Student: A phenylalanine at the very end of the chain marks this site on our target, the flowering-plant 60S ribosomal protein L27.

The target sequence is: MVKFLKQNKAVVVLQGRFAGRKAVIVRSFDDGTRDRPYGHCLVAGIAKYPKKVIRKDSAKKTAKKSRVKAFIKLVNYNHLMPTRYTLDVDLKDVVTVDALQSRDKKVTAAKETKARFEERFKTGKNRWFFTKLRF

The starting minibinder is: PSEEERAKRIARIIVAAIRSMFEDAKETGDAEFGKENVEIFREFVSGERSERVKELTKEGQEYYFALLEKLREELSQ

Structure prediction before any mutation:
């Protein structure tokens, strides 16, 4: 299990507000921390998924459909399902445990994460990650 | 939601994720899906040893295994 919960691995959240949502691991805490003495991950995930974009869509319509809303959270290993997918989006400098300490920092980190997810989605890469899971 | 309903929801999410990854691999012709995914999902497919499945209620585990059996039948076509 631990070997599949590494930085840049895509996971599915199993419980809580974001149950069923896809996220990427930014950092893993295999031995836990003082506040969380159990294996857990700092994840960045998709709160609102982008819509399918087609070739005939205008640039304006494509931009609107490409919008993503992100969330940032610390999640127990047991509430994550590992996947085969890797999402190589550089989030380490933006998504940190410190960013979760206040609402202002969290909003800033989520805004930057949103921008990077939108940039990645527009490349057409990682289609599975950006597709809403139906369950 | 009851503990049973929550457990069933978790089971549905796990099975849906597995299904979506197999369907994606089929659509893209990804030949490496088998080796890497077998290792990752061995614990989920065995079920009884997975910590995530162990956290489910007895009813949730039964529901999970029933969903997995349906998925195996769907994928064997």
């Amino acid at each position: 299990m631990v070997k599949f919960l590494k930085q840049n691995k895509a996971v599915v959240v199993l419980q809580g507000r974001f149950a069923g949502r896809k996220a990427v691991i930014v950092r893993s805490f295999d031995d836990g921390t003082r506040d969380r003495p159990y294996g857990h991950c700092l994840v960045a995930g998709i709160a609102k998924y982008p819509k399918k974009v087609i070739r005939k869509d205008s640039a304006k319509k494509t931009a609107k459909k490409s919008r993503v809303k992100a969330f940032i959270k610390l999640v127990n290993y047991n509430h994550l399902m590992p996947t085969r997918y890797t999402l190589d989006v550089d989030l380490k400098d933006v998504v940190t445990v410190d960013a979760l300490q206040s609402r202002d920092k969290k909003v800033t980190a989520a805004k930057e994460t949103k921008a990077r997810f939108e940039e990645r989605f527009k490349t057409g890469k990682n289609r599975w990650f950006f597709t809403k899971l139906r369950f | 939601p009851s503990e049973e309903e929550r457990a069933k929801r978790i089971a549905r999410i796990i099975v849906a994720a597995i299904r979506s990854m197999f369907e994606d691999a089929k659509e893209t012709g990804d030949a490496e899906f088998g080796k890497e995914n077998v290792e990752i999902f061995r614990e989920f497919v065995s079920g009884e040893r997975s910590e995530r499945v162990k956290e489910l209620t007895k009813e949730g585990q039964e529901y999970y295994f029933a969903l997995l059996e349906k998925l195996r039948e769907e994928l064997s076509q």

How should I read the results?

Tutor: Every structure and outcome here is computed from a model, so treat each as plausible but untested by experiment. Mutations are always in the binder, and each variant is built on and compared with the current lead, initially the starting design.

Student: What happens with p.Ile13Trp, p.Asp30Gln and p.Glu55Gln?

Tutor: Predicted affinity falls sharply, and the binder cannot be placed reliably. Its Ile13, in helix 1, normally nestles against target Leu14, Ala19, Gly20 and Phe135, where tryptophan may be too bulky. Neutralizing Asp30, which pairs with target Arg84, or altering Glu55, which hydrogen-bonds to target Asn78, could also contribute.

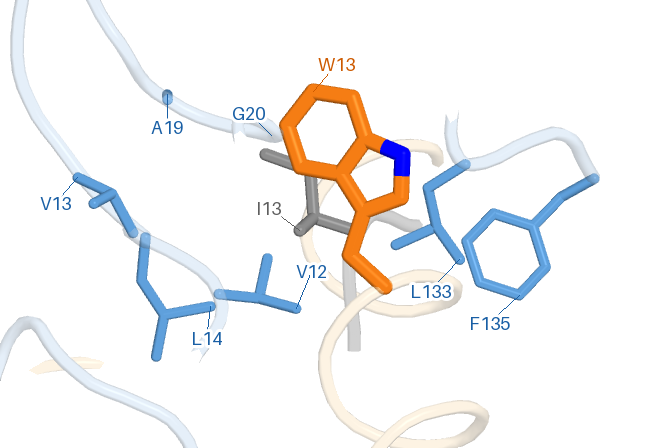
The p.Ile13Trp mutation, old side chain gray and new orange, with target residues including Leu14, Ala19 and Phe135 in blue. These views use one predicted model apiece and draw its polar contacts as dashes; the text follows the consensus of the predictions, so the two can differ.

Student: And p.Lys8Glu with p.Ile18Met?

Tutor: Predicted affinity is about the same. Position 8 has no stable target partner, and methionine rests on target Met81 as isoleucine does, suggesting that either hydrophobic side chain serves.

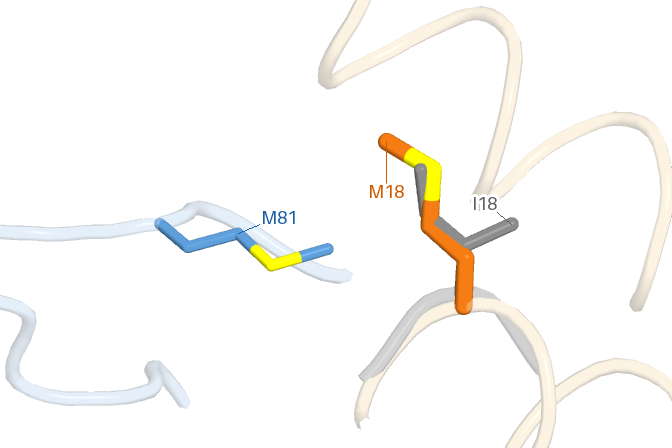
The p.Ile18Met mutation beside target Met81.

Student: What does p.Asp24Glu do?

Tutor: It leaves predicted affinity level. The longer acid stays against target Trp128 but trades a hydrogen bond to target Tyr85 for a salt bridge to target Arg127, apparently an even exchange.

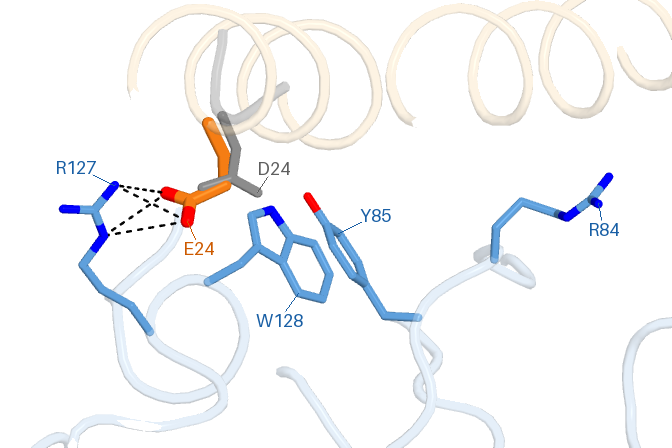
The p.Asp24Glu mutation with target Tyr85, Arg127 and Trp128.

Student: How about p.Asp24Pro with p.Arg52Tyr?

Tutor: This variant is predicted to bind more weakly. Proline loses hold of target Tyr85 and Trp128 and may distort helix 1. In helix 3, tyrosine still meets target Leu14 and Asn78 but lacks arginine's hydrogen bonds to the target backbone at Tyr77 and Leu80. Either mutation could be responsible.

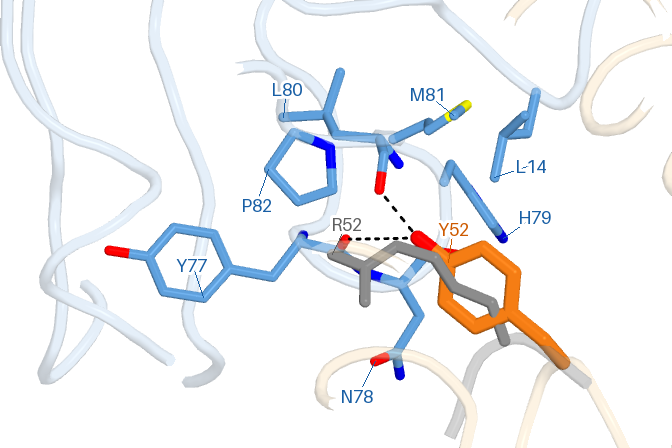
The p.Arg52Tyr mutation with target Leu14, Tyr77, Asn78 and Leu80.

Student: What of p.Ile40Phe and p.Phe44Ala, in helix 2?

Tutor: Predicted affinity holds steady. Phe40 keeps target Phe4 and Arg84 and adds their neighbours Pro82 and Thr83, while Ala44 leaves target Met81 and Pro82 for Phe4. Adding one ring may offset removing another.

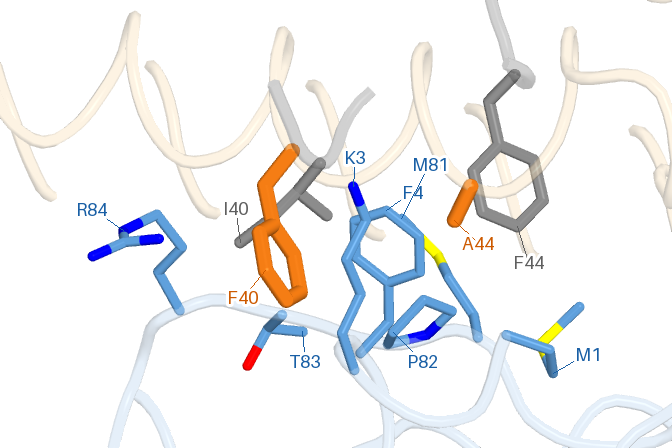
The p.Ile40Phe and p.Phe44Ala mutations with target Phe4 and Met81 through Arg84.

Student: And p.Arg12Lys, p.Ala16Val and p.Phe44Met?

Tutor: The variant is predicted to bind about as tightly. Lys12 engages target Phe135 more than arginine does, and Val16 retains target Leu133 and Phe135, but Met44 only grazes target Met81.

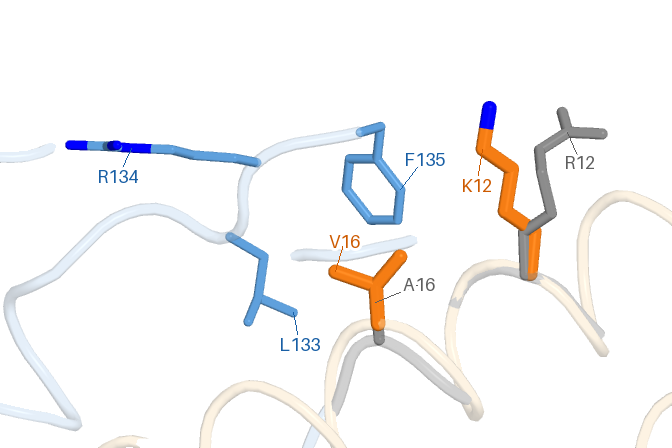
The p.Ala16Val and p.Arg12Lys mutations with target Leu133, Arg134 and Phe135.

Student: What follows from p.Ala17Asn with p.Asp30Glu?

Tutor: Predicted affinity decreases greatly, and no trustworthy arrangement emerges. The binder's small Ala17 lies against target Met81, in greasy surroundings that probably suit a larger, polar amide poorly. Glu30 preserves the charge that pairs with target Arg84, yet cannot be cleared of blame.

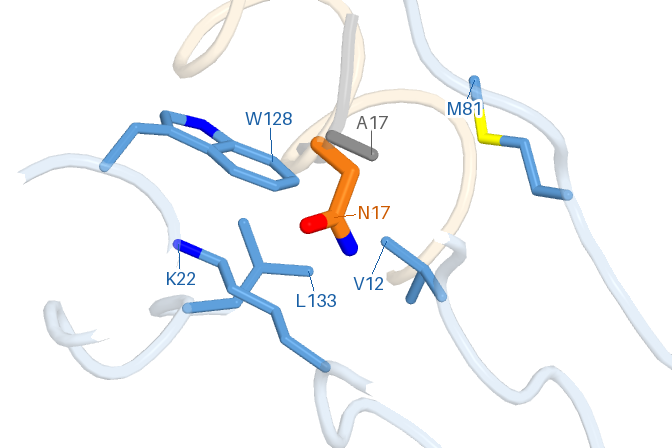
The p.Ala17Asn mutation laid onto the earlier design's pose, with target Met81, Trp128 and Leu133.

Student: How does p.Glu51His fare?

Tutor: Predicted affinity hardly moves. Histidine hydrogen-bonds to target Asn78, which glutamate merely brushes, but the adjacent binder Arg52 loses its bond to target Tyr77, perhaps cancelling the gain.

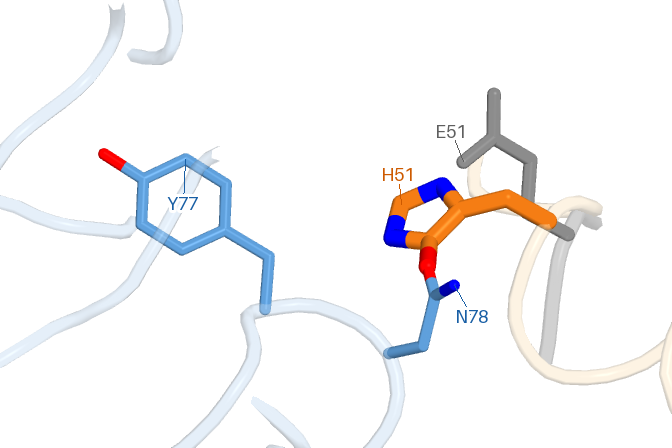
The p.Glu51His mutation beside target Tyr77 and Asn78.

Student: What about p.Arg6Met with p.Arg9Ala?

Tutor: There is no real change in predicted affinity. Position 6 skims target Gln15 either way. Ala9 gives up arginine's contact with target Phe135, which therefore seems dispensable.

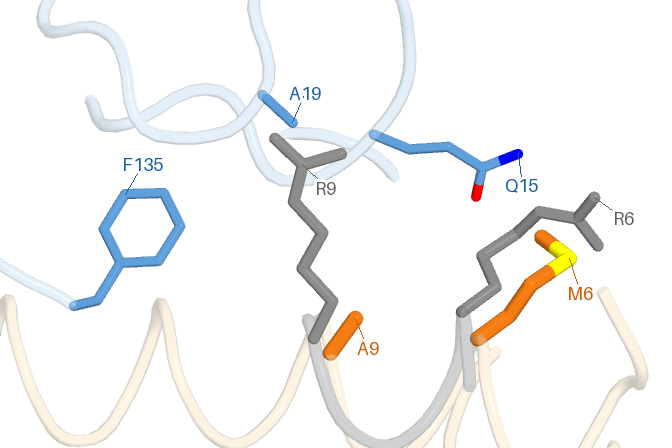
The p.Arg9Ala and p.Arg6Met mutations with target Gln15, Ala19 and Phe135.

Student: And p.Ile10Ala, p.Glu39His and p.Glu51Asp?

Tutor: Predicted affinity stays similar. Ala10 loses most of isoleucine's packing against target Leu14 and Gln15, while His39 and Asp51 find no lasting partner. The contacts don't explain why that loss is tolerated.

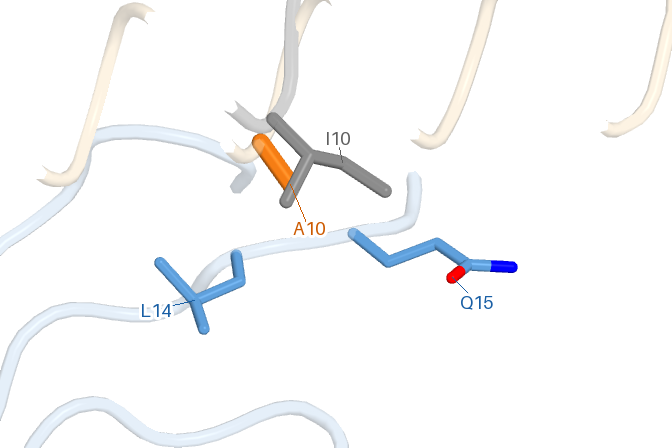
The p.Ile10Ala mutation beside target Leu14 and Gln15.

Student: What comes of p.Ala16Trp, p.Glu27Leu and p.Phe44Ser?

Tutor: Predicted affinity is essentially unchanged, so the starting design remains the current lead. Trp16 keeps target Phe135 and swaps target Leu133 for Arg134, suggesting room for bulk at this edge. Leu27 stays off the interface, and Ser44 relinquishes target Met81 and Pro82.

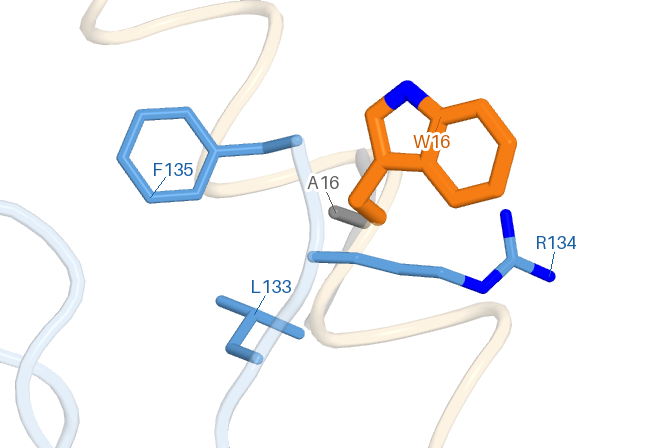
The p.Ala16Trp mutation with target Leu133, Arg134 and Phe135.

Student: What does p.Phe33Tyr do?

Tutor: Predicted affinity rises, making this the current lead. In helix 2, phenylalanine leans on target Arg84, whereas tyrosine scarcely reaches it, so the contacts leave the gain unexplained.

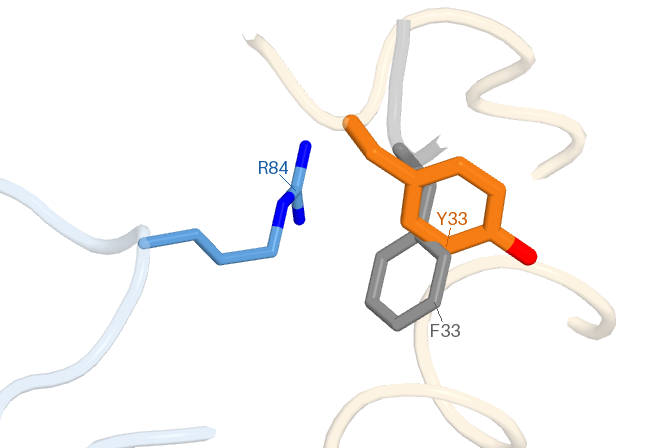
The p.Phe33Tyr mutation beside target Arg84.

Student: And p.Tyr33Phe with p.Gln61Phe?

Tutor: This variant is predicted to bind more tightly and becomes the current lead. The binder shifts, and its restored Phe33 meets target Arg84 and Tyr85. Binder Asp24 and Asn37 also settle against that tyrosine, and binder Arg19 hydrogen-bonds to the backbone of target Arg134, although helix 1 sheds some contact with target Leu14 and Met81. Phe61, in helix 3, is now the only difference from the start. It has no stable target contact, so presumably acts indirectly.

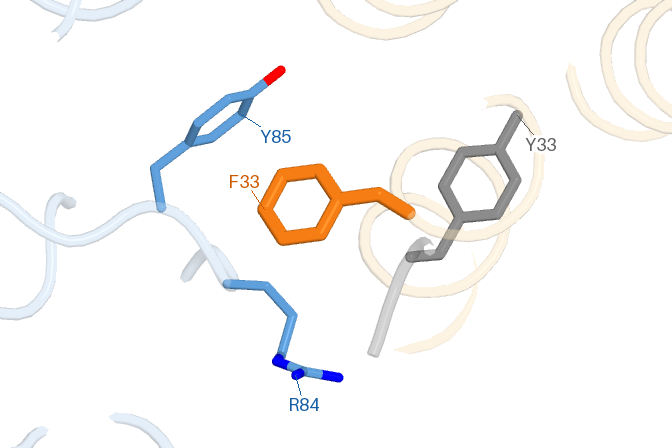
The p.Tyr33Phe mutation beside target Arg84 and Tyr85.

Student: How about p.Asp24His, p.Phe44Ile and p.Gly47Glu?

Tutor: Predicted affinity increases, and all three pass into the current lead. His24 preserves the hydrogen bond to target Tyr85 and the packing against it and target Trp128. Ile44 keeps target Met81 and Pro82, exchanging target Leu80 for Met1 and Phe4. Glu47 has no steady partner, but binder Glu43 gains a salt bridge to target Lys3. Closer engagement of the target's amino terminus may explain the gain, though no mutation is tested alone.

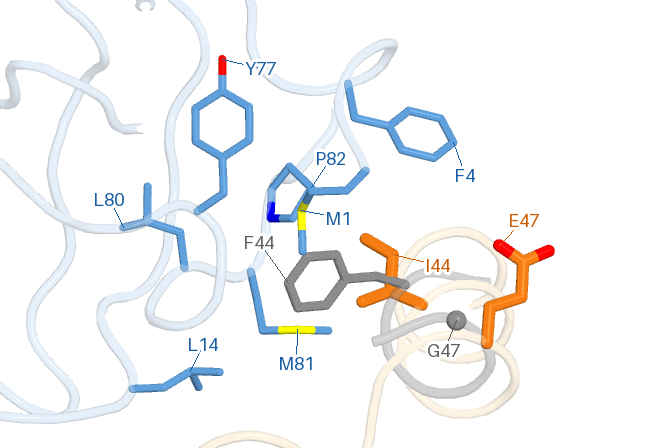
The p.Phe44Ile and p.Gly47Glu mutations with target Met1, Phe4, Met81 and Pro82.

Student: What happens with p.Phe33Leu and p.Ile44Phe?

Tutor: Predicted affinity falls, so neither is kept. Leu33 retains target Tyr85 but loses target Arg84, and Phe44 trades target Phe4 for Leu14. Binder His24 also loses its hydrogen bond to target Tyr85. A flat ring may fit better at 33, or a compact branched chain at 44, but the effects cannot be separated.

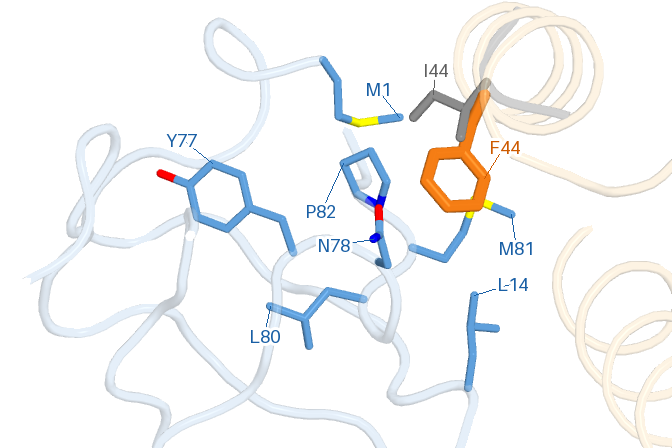
The p.Ile44Phe mutation with target Met1, Leu14, Met81 and Pro82.

Student: And p.Glu43Leu?

Tutor: Predicted affinity is much the same. Leucine still touches target Phe4 but cannot form the salt bridge to target Lys3. That bridge may be worth little, or a new hydrogen bond from binder Arg49 to the backbone of target Leu80 may compensate.

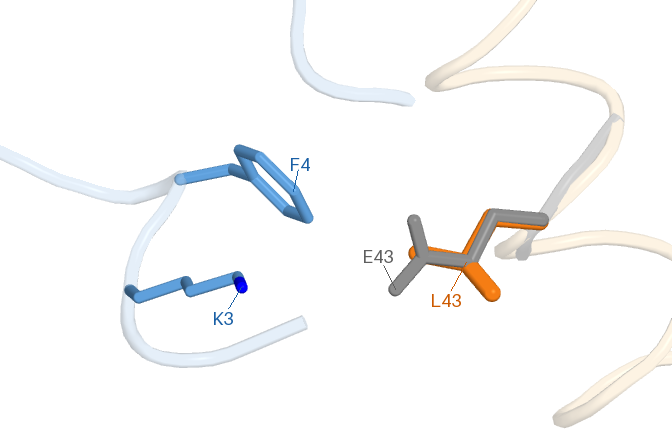
The p.Glu43Leu mutation beside target Lys3 and Phe4.

Student: What of p.Ile10Phe, p.Met21Val and p.Ile40Tyr?

Tutor: The variant is predicted to bind about as tightly as the current lead, which stays. Tyr40 adds contact with target Thr83 and a hydrogen bond to target Lys9. However, the shorter Val21 largely withdraws from target Thr83 and Tyr85, and Phe10 keeps target Leu14 but not Gln15. Gains and losses plausibly balance.

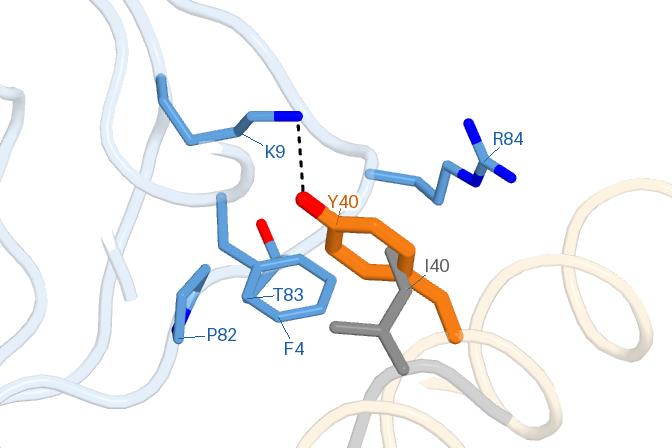
The p.Ile40Tyr mutation with target Phe4, Lys9, Pro82, Thr83 and Arg84.

Student: Which design comes out best overall?

Tutor: The one carrying p.Asp24His, p.Phe44Ile, p.Gly47Glu and p.Gln61Phe. It is predicted to bind far more tightly than the start, with a confidently modelled interface.

Its sequence is: PSEEERAKRIARIIVAAIRSMFEHAKETGDAEFGKENVEIFREIVSEERSERVKELTKEGFEYYFALLEKLREELSQ

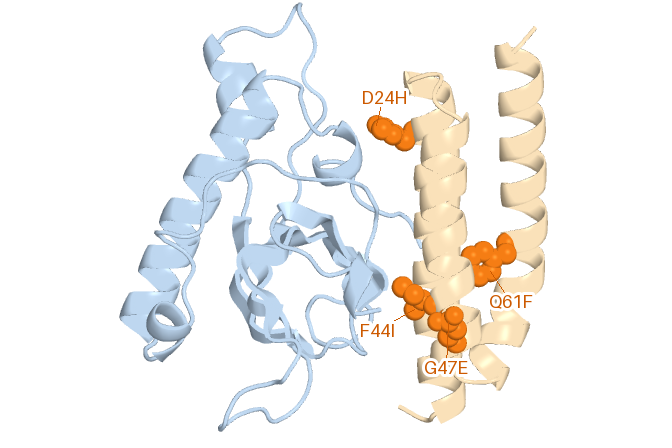
The whole final complex, target pale blue and binder pale orange, with side chains that differ from the start as orange spheres.

Student: So what does this target want from a binder?

Tutor: The predictions favor a hydrophobic face across two helices, bordered by polar contacts. On helix 1, that means aliphatic Ile13 between target Leu14 and Phe135, Met21 reaching target Thr83 and Tyr85, and Ser20 and His24 hydrogen-bonding to target Trp128 and Tyr85, respectively.

On helix 2, they favor an aromatic residue at 33 beside target Arg84 and Tyr85, with Glu36 and Asn37 engaging that arginine's charge and backbone. Hydrophobic side chains at 40, 41 and 44 cover target Phe4, Met81 and Pro82. Away from the interface, binder Phe61 appears worth keeping.

Binder positions 10, 16, 40 and 43 seem tolerant, and extra contacts alone need not raise predicted affinity. With the caveat that each appears only alongside other mutations, the predictions argue against great bulk at 13, a polar amide at 17, replacing Asp30 or Arg52, proline at 24, and leucine at 33.